# Fitting a nanobody to a bacterial plasmid stabilization protein

The surface this nanobody covers is a stretch of beta sheet bordered by helices and loops, where charged side chains lie beside hydrophobic ones. It belongs to the target, a bacterial plasmid stabilization system protein. All structures here are predictions, and every effect on binding is computed from them rather than measured.

Target sequence: MYKLDISKKAFDFIKNLQAKQFKQVQIAILELLKNPTPHDSKALVNYPNLFRKDIGEYRVVYRYDTEVVYIMLVDKRNDDEIYKQLKRLS

Starting nanobody: EVQLVESGGGLVQAGESLRLSCAASGSTKGIYRVGWYRQPPGKQREGVAAIYTDGSIRYAESVKGRFAISKANAKNTVYLQMNSLRPEDTAVYYCKVLTILNTYWGQGTQVTVSS

A model of the two together, with the target as the first chain:
Amino acid sequence: MYKLDISKKAFDFIKNLQAKQFKQVQIAILELLKNPTPHDSKALVNYPNLFRKDIGEYRVVYRYDTEVVYIMLVDKRNDDEIYKQLKRLS
Amino acid sequence: EVQLVESGGGLVQAGESLRLSCAASGSTKGIYRVGWYRQPPGKQREGVAAIYTDGSIRYAESVKGRFAISKANAKNTVYLQMNSLRPEDTAVYYCKVLTILNTYWGQGTQVTVSS
């Protein structure tokens, strides 16, 4: 099982979710720690080292190495907003 | 690419201090988190301290109150001030830098604290 590294921005977003959505996103992240390449994960356009996994209305943006899954962003599924935030972090 | 060079390690007596430096060069504008990690002899590498882009700082419980992380933005350098050193602080210390796309590690600097 991979170790978890979660960005402050992703953590702050998750902790403000309502209980049902919090649980759904938390479970999705734990599943990524078992397998960071599930069938429903896709590489981001223009960011080939970053992957996305959608959970309901939410998107988890992450990358991984041999030991760690890095959760970079969690936000509502909105391509414009996710790429805007990635530009700020880059 | 980001290149990292650690310095400041060495052999010291318990109770003494050391300051580690991590100088970053290359494509440094994308850095959003810098941290210090250490690998004690025969143990897994563990987090020591981190500084985030918003200026927030986190420490491992074992070093709180003794170690201080800081940065000099004009020099692209992050420091780890290590006070009141103990033999159990003996480890190879690594600088870790996170960018959006990659994780970068320094080569490590040895810190040895004798009793």

Residues are numbered sequentially along each chain, not by an antibody scheme. Each trial swaps binder residues in the parent sequence, meaning the best design so far.

## Trial 1

What happens when G30A in CDR1 joins K96N and T103S in CDR3?

Result: Predicted binding is reduced. In the parent sequence, Gly30 grazes the target's Leu89 and Ser90, Lys96 forms a salt bridge with target Asp5, and Thr103 hydrogen-bonds to target Arg63 and Tyr70. The variant has no reliable placement. Losing the lysine's charge is a plausible cause, but the swaps cannot be separated.

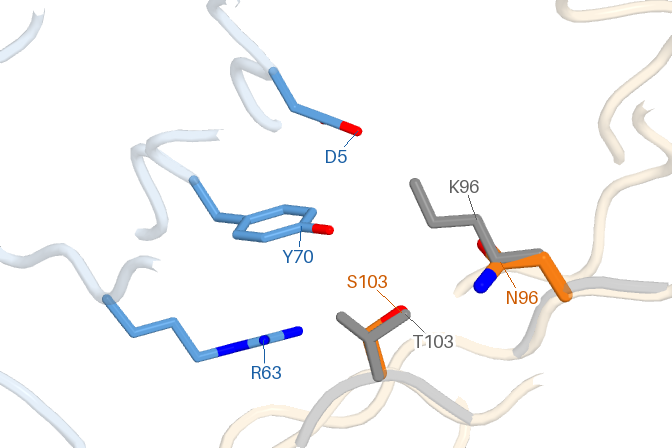
T103S and K96N, overlaid on the parent's pose near Asp5, Arg63 and Tyr70, with old side chains gray, new ones orange and target residues blue. Only one of the repeated predictions is pictured each time, with dashes for its possible hydrogen bonds; only those that persist from model to model count as bonds in the text.

## Trial 2

How does L98F, an aromatic swap in CDR3, fare?

Result: Predicted affinity is lower. Leu98 rests against the target's Tyr70, but with phenylalanine the complex becomes uncertain. Both are hydrophobic, so the larger, flatter ring may be the wrong shape.

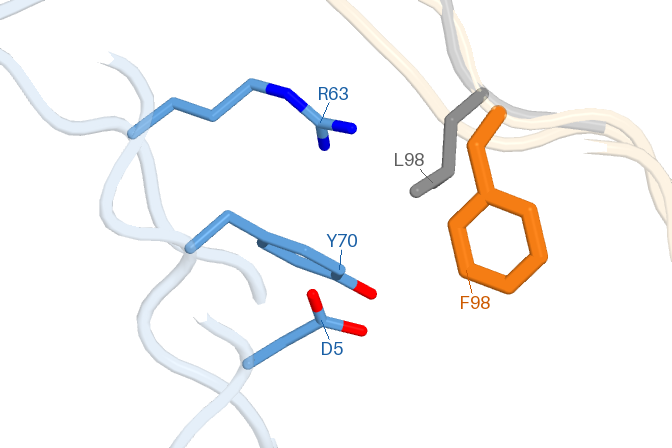
L98F beside target Asp5, Arg63 and Tyr70.

## Trial 3

What comes of Y32L, D54S and L101H, one swap in each CDR?

Result: Predicted binding is improved, and all three enter the parent sequence. Position 32 shifts from the target's Met72 to Leu89. Ser54 gives up the salt bridge to target Lys8. His101 still meets target Tyr47, and trades Leu50 and a backbone hydrogen bond with Asn49 for a hydrogen bond to Ser90. This trial alone cannot assign the credit.

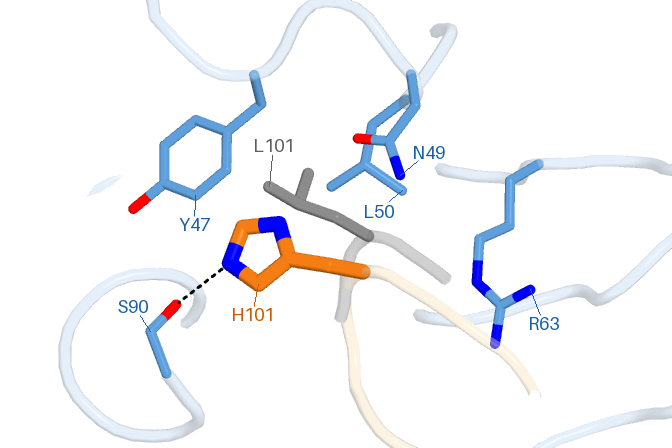
L101H among target Tyr47, Asn49, Leu50, Arg63 and Ser90.

## Trial 4

What does a negative charge in CDR3, T103D, do?

Result: The swap is computed to be strongly unfavorable. Thr103 hydrogen-bonds to the target's Arg63 and Tyr70 and leans on that tyrosine. Aspartate might seem a natural partner for arginine, yet no dependable pose emerges. The spot may need a compact, neutral side chain.

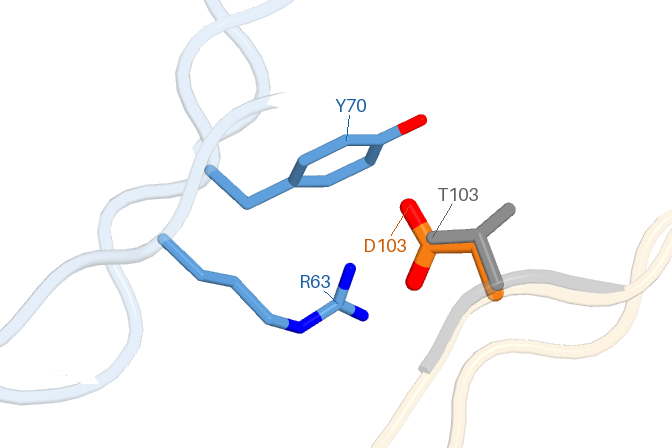
T103D overlaid on the parent's pose near target Arg63 and Tyr70.

## Trial 5

What is the effect of K96M at the base of CDR3?

Result: Predicted affinity is much lower. Methionine is long and flexible like lysine, but cannot make the salt bridge to target Asp5, and the nanobody's placement turns doubtful. The positive charge probably matters, which also fits trial 1.

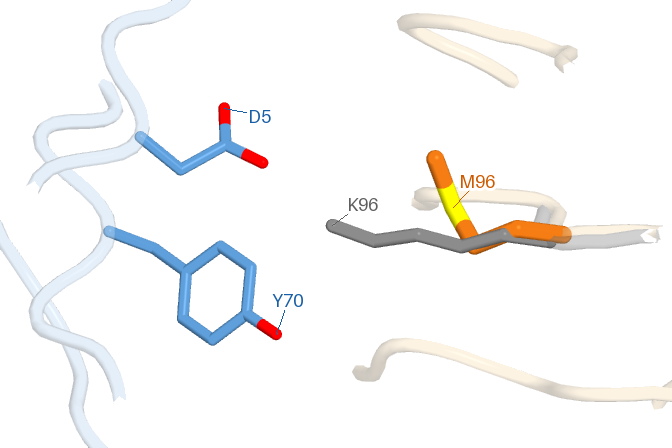
K96M overlaid on the parent's pose near target Asp5 and Tyr70.

## Trial 6

How does H101L, returning this CDR3 position to leucine, compare?

Result: Predicted binding is improved, and the swap is carried forward. Histidine touches the target's Tyr47 and hydrogen-bonds to Ser90. Leucine nestles against both, reaches Leu50 and adds a backbone hydrogen bond to Arg63, although binder Leu32 loosens from target Leu89. A nonpolar side chain seems to suit these loop residues better.

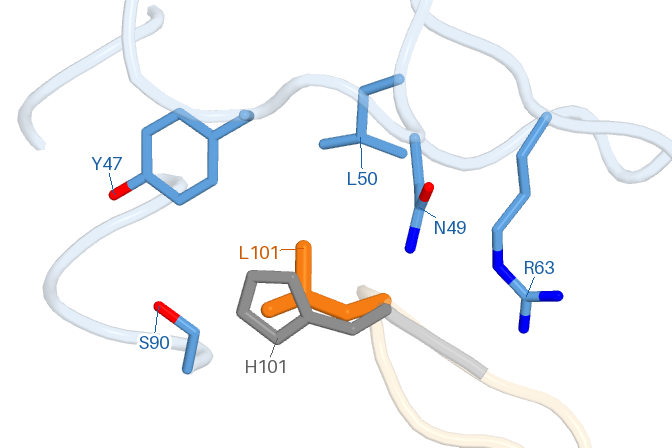
H101L among target Tyr47, Asn49, Leu50, Arg63 and Ser90.

## Trial 7

What follows from K29I in CDR1 with L101I and N102E in CDR3?

Result: Predicted binding is sharply reduced. Beforehand, Lys29 skims the target's Ser90, Leu101 lies against Tyr47, Leu50 and Ser90, and Asn102 has a backbone hydrogen bond to Arg63. Afterwards, no trustworthy arrangement is found. Isoleucine's branching near the backbone or the changes in charge could be responsible.

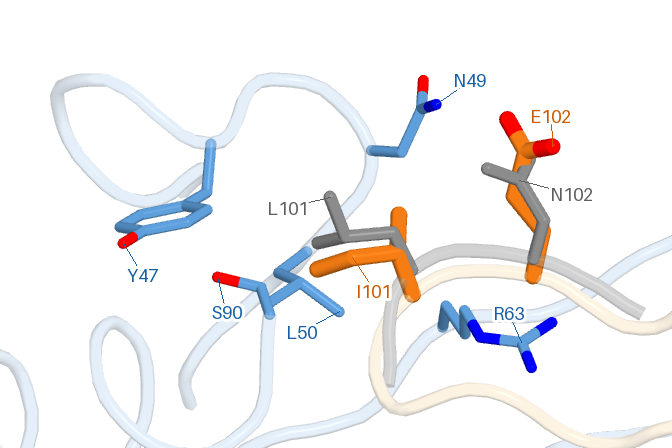
L101I and N102E overlaid on the parent's pose near target Tyr47, Asn49, Leu50, Arg63 and Ser90.

## Trial 8

What happens with the smaller, more polar I100T in CDR3?

Result: Predicted affinity falls steeply. Ile100 sits among the target's Met72, Leu86, Leu89 and Ser90, with a backbone hydrogen bond to Arg63. Threonine yields no convincing complex, probably because it underfills this greasy hollow between sheet and helix and brings a hydroxyl into it.

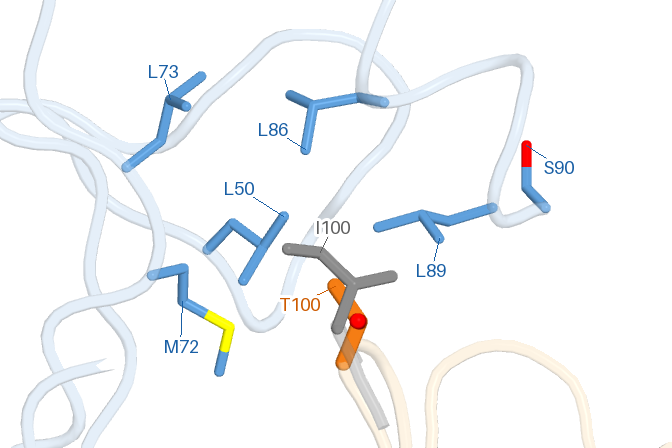
I100T among target Leu50, Met72, Leu73, Leu86, Leu89 and Ser90.

## Trial 9

What does L32Y, bringing tyrosine back to CDR1, do?

Result: The swap is computed to be highly unfavorable. Leu32 only brushes the target's Met72 and Leu89, yet tyrosine leaves the pose unresolved. Such light contacts do not explain the drop, and tyrosine does meet Met72 in the starting design. Still, the result suggests that Y32L contributes to the gain in trial 3.

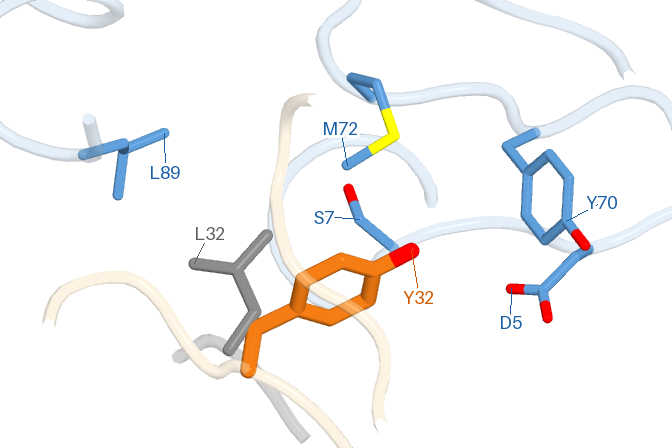
L32Y near target Asp5, Ser7, Tyr70, Met72 and Leu89.

## Trial 10

How does T103E, with a longer acidic side chain, fare?

Result: Predicted binding is greatly reduced. Threonine's hydrogen bonds to target Arg63 and Tyr70 give way to an uncertain complex. Extra reach does not rescue an acid here, perhaps because neither carboxylate can copy threonine's hydrogen-bond donation and close fit against the tyrosine.

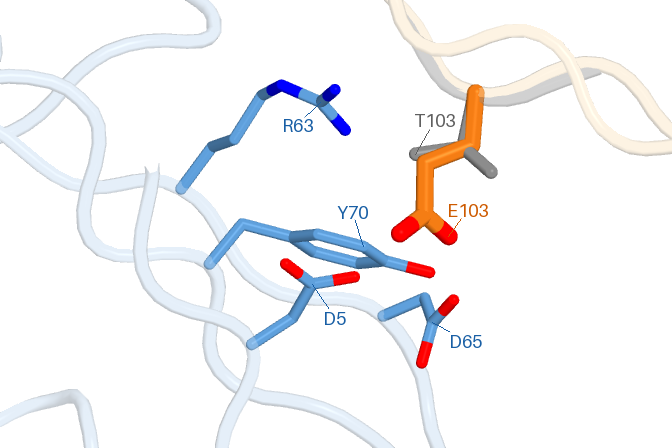
T103E overlaid on the parent's pose near target Asp5, Arg63, Asp65 and Tyr70.

## Trial 11

What comes of S54D, returning aspartate to CDR2?

Result: Predicted affinity is higher, and Asp54 joins the parent sequence. Serine hardly reaches the target's Lys8, whereas aspartate presses against it and restores the salt bridge, the likely source of the gain. Binder Ile100 also picks up target Leu73. Of the swaps from trial 3, only Y32L remains, showing that a favorable combination can carry unhelpful passengers.

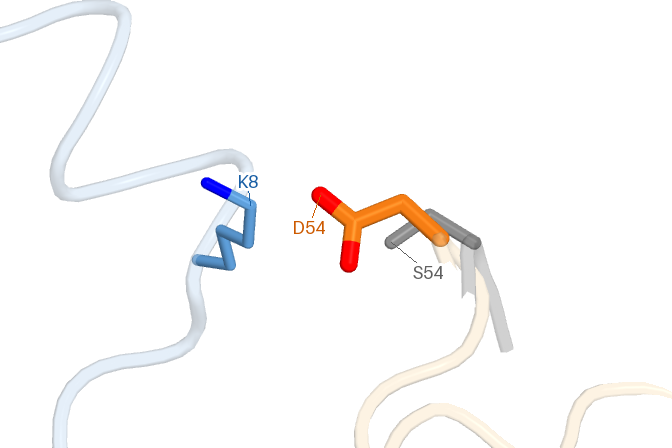
S54D beside target Lys8.

## Trial 12

What happens when CDR3 takes L98Y, L101I and N102D together?

Result: The combination is computed to be very unfavorable. In the parent sequence, Leu98 touches the target's Tyr70 and Met72, Leu101 meets Tyr47, Leu50 and Ser90, and Asn102 has its backbone bond to Arg63. The variant cannot be placed with confidence. The ring at 98 echoes trial 2, and the other swaps echo trial 7, but none is isolated.

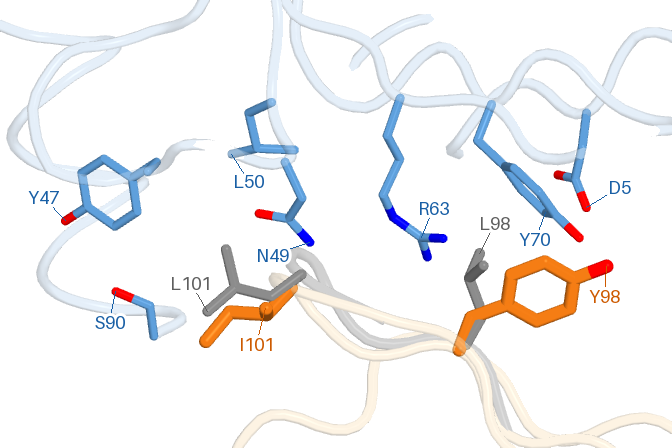
L101I and L98Y overlaid on the parent's pose near target Asp5, Tyr47, Asn49, Leu50, Arg63, Tyr70 and Ser90.

## Trial 13

How do K29R and L32I in CDR1 fare with L98T in CDR3?

Result: Predicted affinity is far lower. Arg29 stays against the target's Ser90 but lacks lysine's hydrogen bond to its backbone. Position 32 moves from target Leu89 to Met72, and Thr98 lets go of Tyr70 and Met72, only grazing Arg63. Binder Ile100 and Leu101 lose target Leu73 and Ser90, respectively. Looser packing overall may explain the decline.

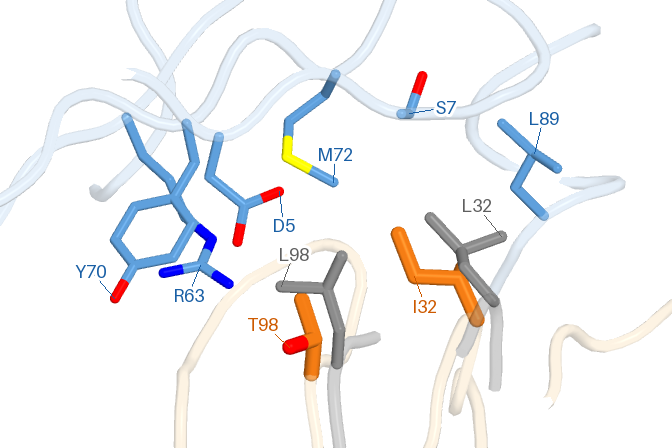
L98T and L32I near target Asp5, Ser7, Arg63, Tyr70, Met72 and Leu89.

## Trial 14

What is the effect of L98S by itself?

Result: Predicted binding is heavily reduced, with no credible pose. Serine is probably too small and polar to cover the target's Tyr70 and Met72. Since phenylalanine also fares worse, this position appears to favor a medium-sized aliphatic side chain.

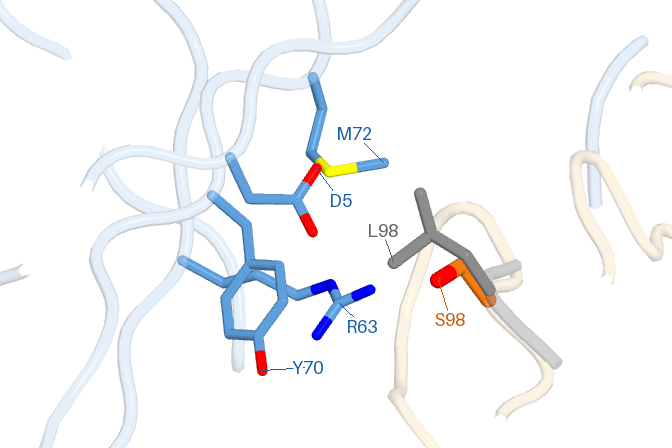
L98S near target Asp5, Arg63, Tyr70 and Met72.

## Trial 15

What does I100D do in the middle of CDR3?

Result: Predicted affinity is much lower, and the docking becomes unreliable. Ile100 is surrounded by the target's Met72, Leu73, Leu86, Leu89 and Ser90. Burying a charge in such largely nonpolar surroundings is costly, which, together with trial 8, points to a hydrophobic anchor.

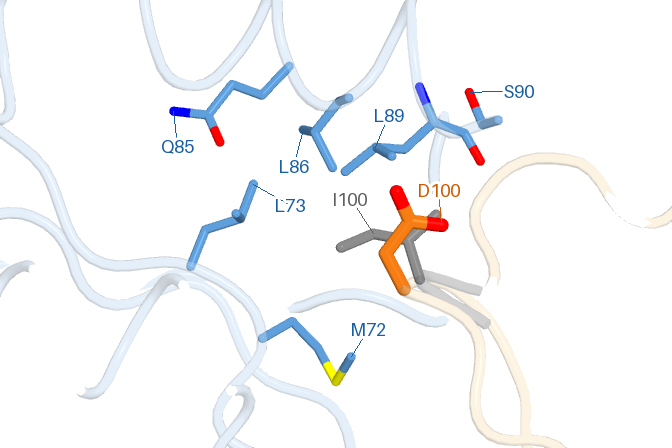
I100D overlaid on the parent's pose near target Met72, Leu73, Gln85, Leu86, Leu89 and Ser90.

## Trial 16

How does the neighboring CDR3 swap T99M fare?

Result: The swap is computed to be favorable and is kept. Both residues make the same backbone hydrogen bond to target Arg63. Elsewhere, binder Lys96 gains contact with target Tyr70, while Lys29 loses Ser90 and Ile100 loses Leu73. These contacts do not clearly explain the gain; methionine may act through the loop's shape.

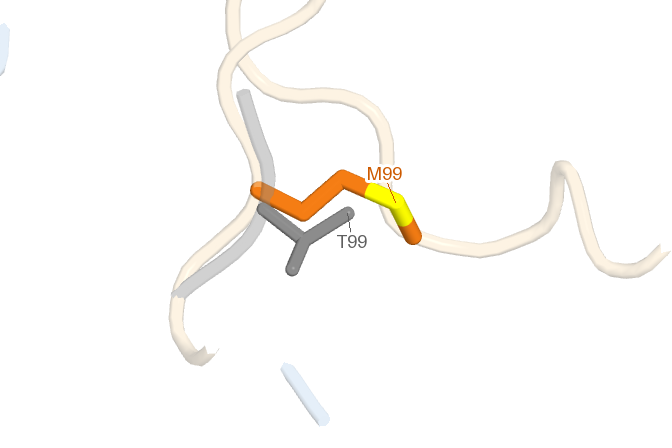
T99M, with no target residue close enough to be drawn.

## What the target asks of a binder

The best design is the one from trial 16, differing from the start by Y32L and T99M. Its predicted binding is greatly improved, and its interface is modelled with confidence.

Final nanobody: EVQLVESGGGLVQAGESLRLSCAASGSTKGILRVGWYRQPPGKQREGVAAIYTDGSIRYAESVKGRFAISKANAKNTVYLQMNSLRPEDTAVYYCKVLMILNTYWGQGTQVTVSS

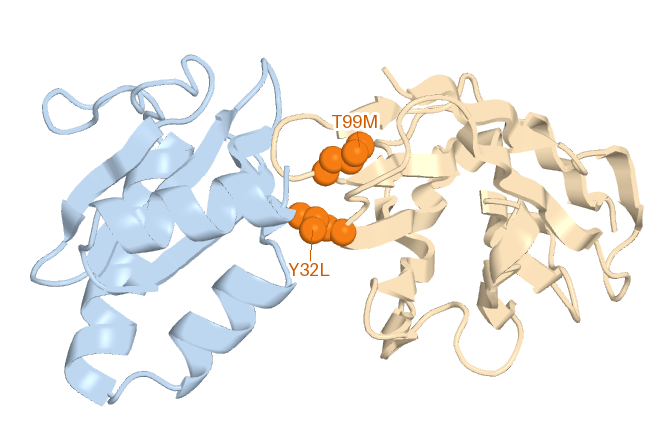
The whole final complex, with the target pale blue, the binder pale orange and side chains that differ from the start as orange spheres.

The predictions favor a hydrophobic CDR3 supported by matched charges. Binder Ile100 fills the hollow at target Met72, Leu86 and Leu89, Leu98 covers Tyr70 and Met72, and Leu101 meets Tyr47 and Leu50. Target Arg63 hydrogen-bonds with Thr103 and through backbone contacts at binder positions 99, 100 and 102. Binder Lys96 pairs with target Asp5, as does Arg33, which is never varied. Binder Asp54 pairs with target Lys8, with Tyr52 alongside.

The predictions also prefer leucine to tyrosine at binder position 32 and methionine to threonine at 99, for less clear reasons. They argue against polar or acidic residues at 100, a ring or a small polar residue at 98, histidine at 101, acids at 103, and removing the charge at 54 or 96.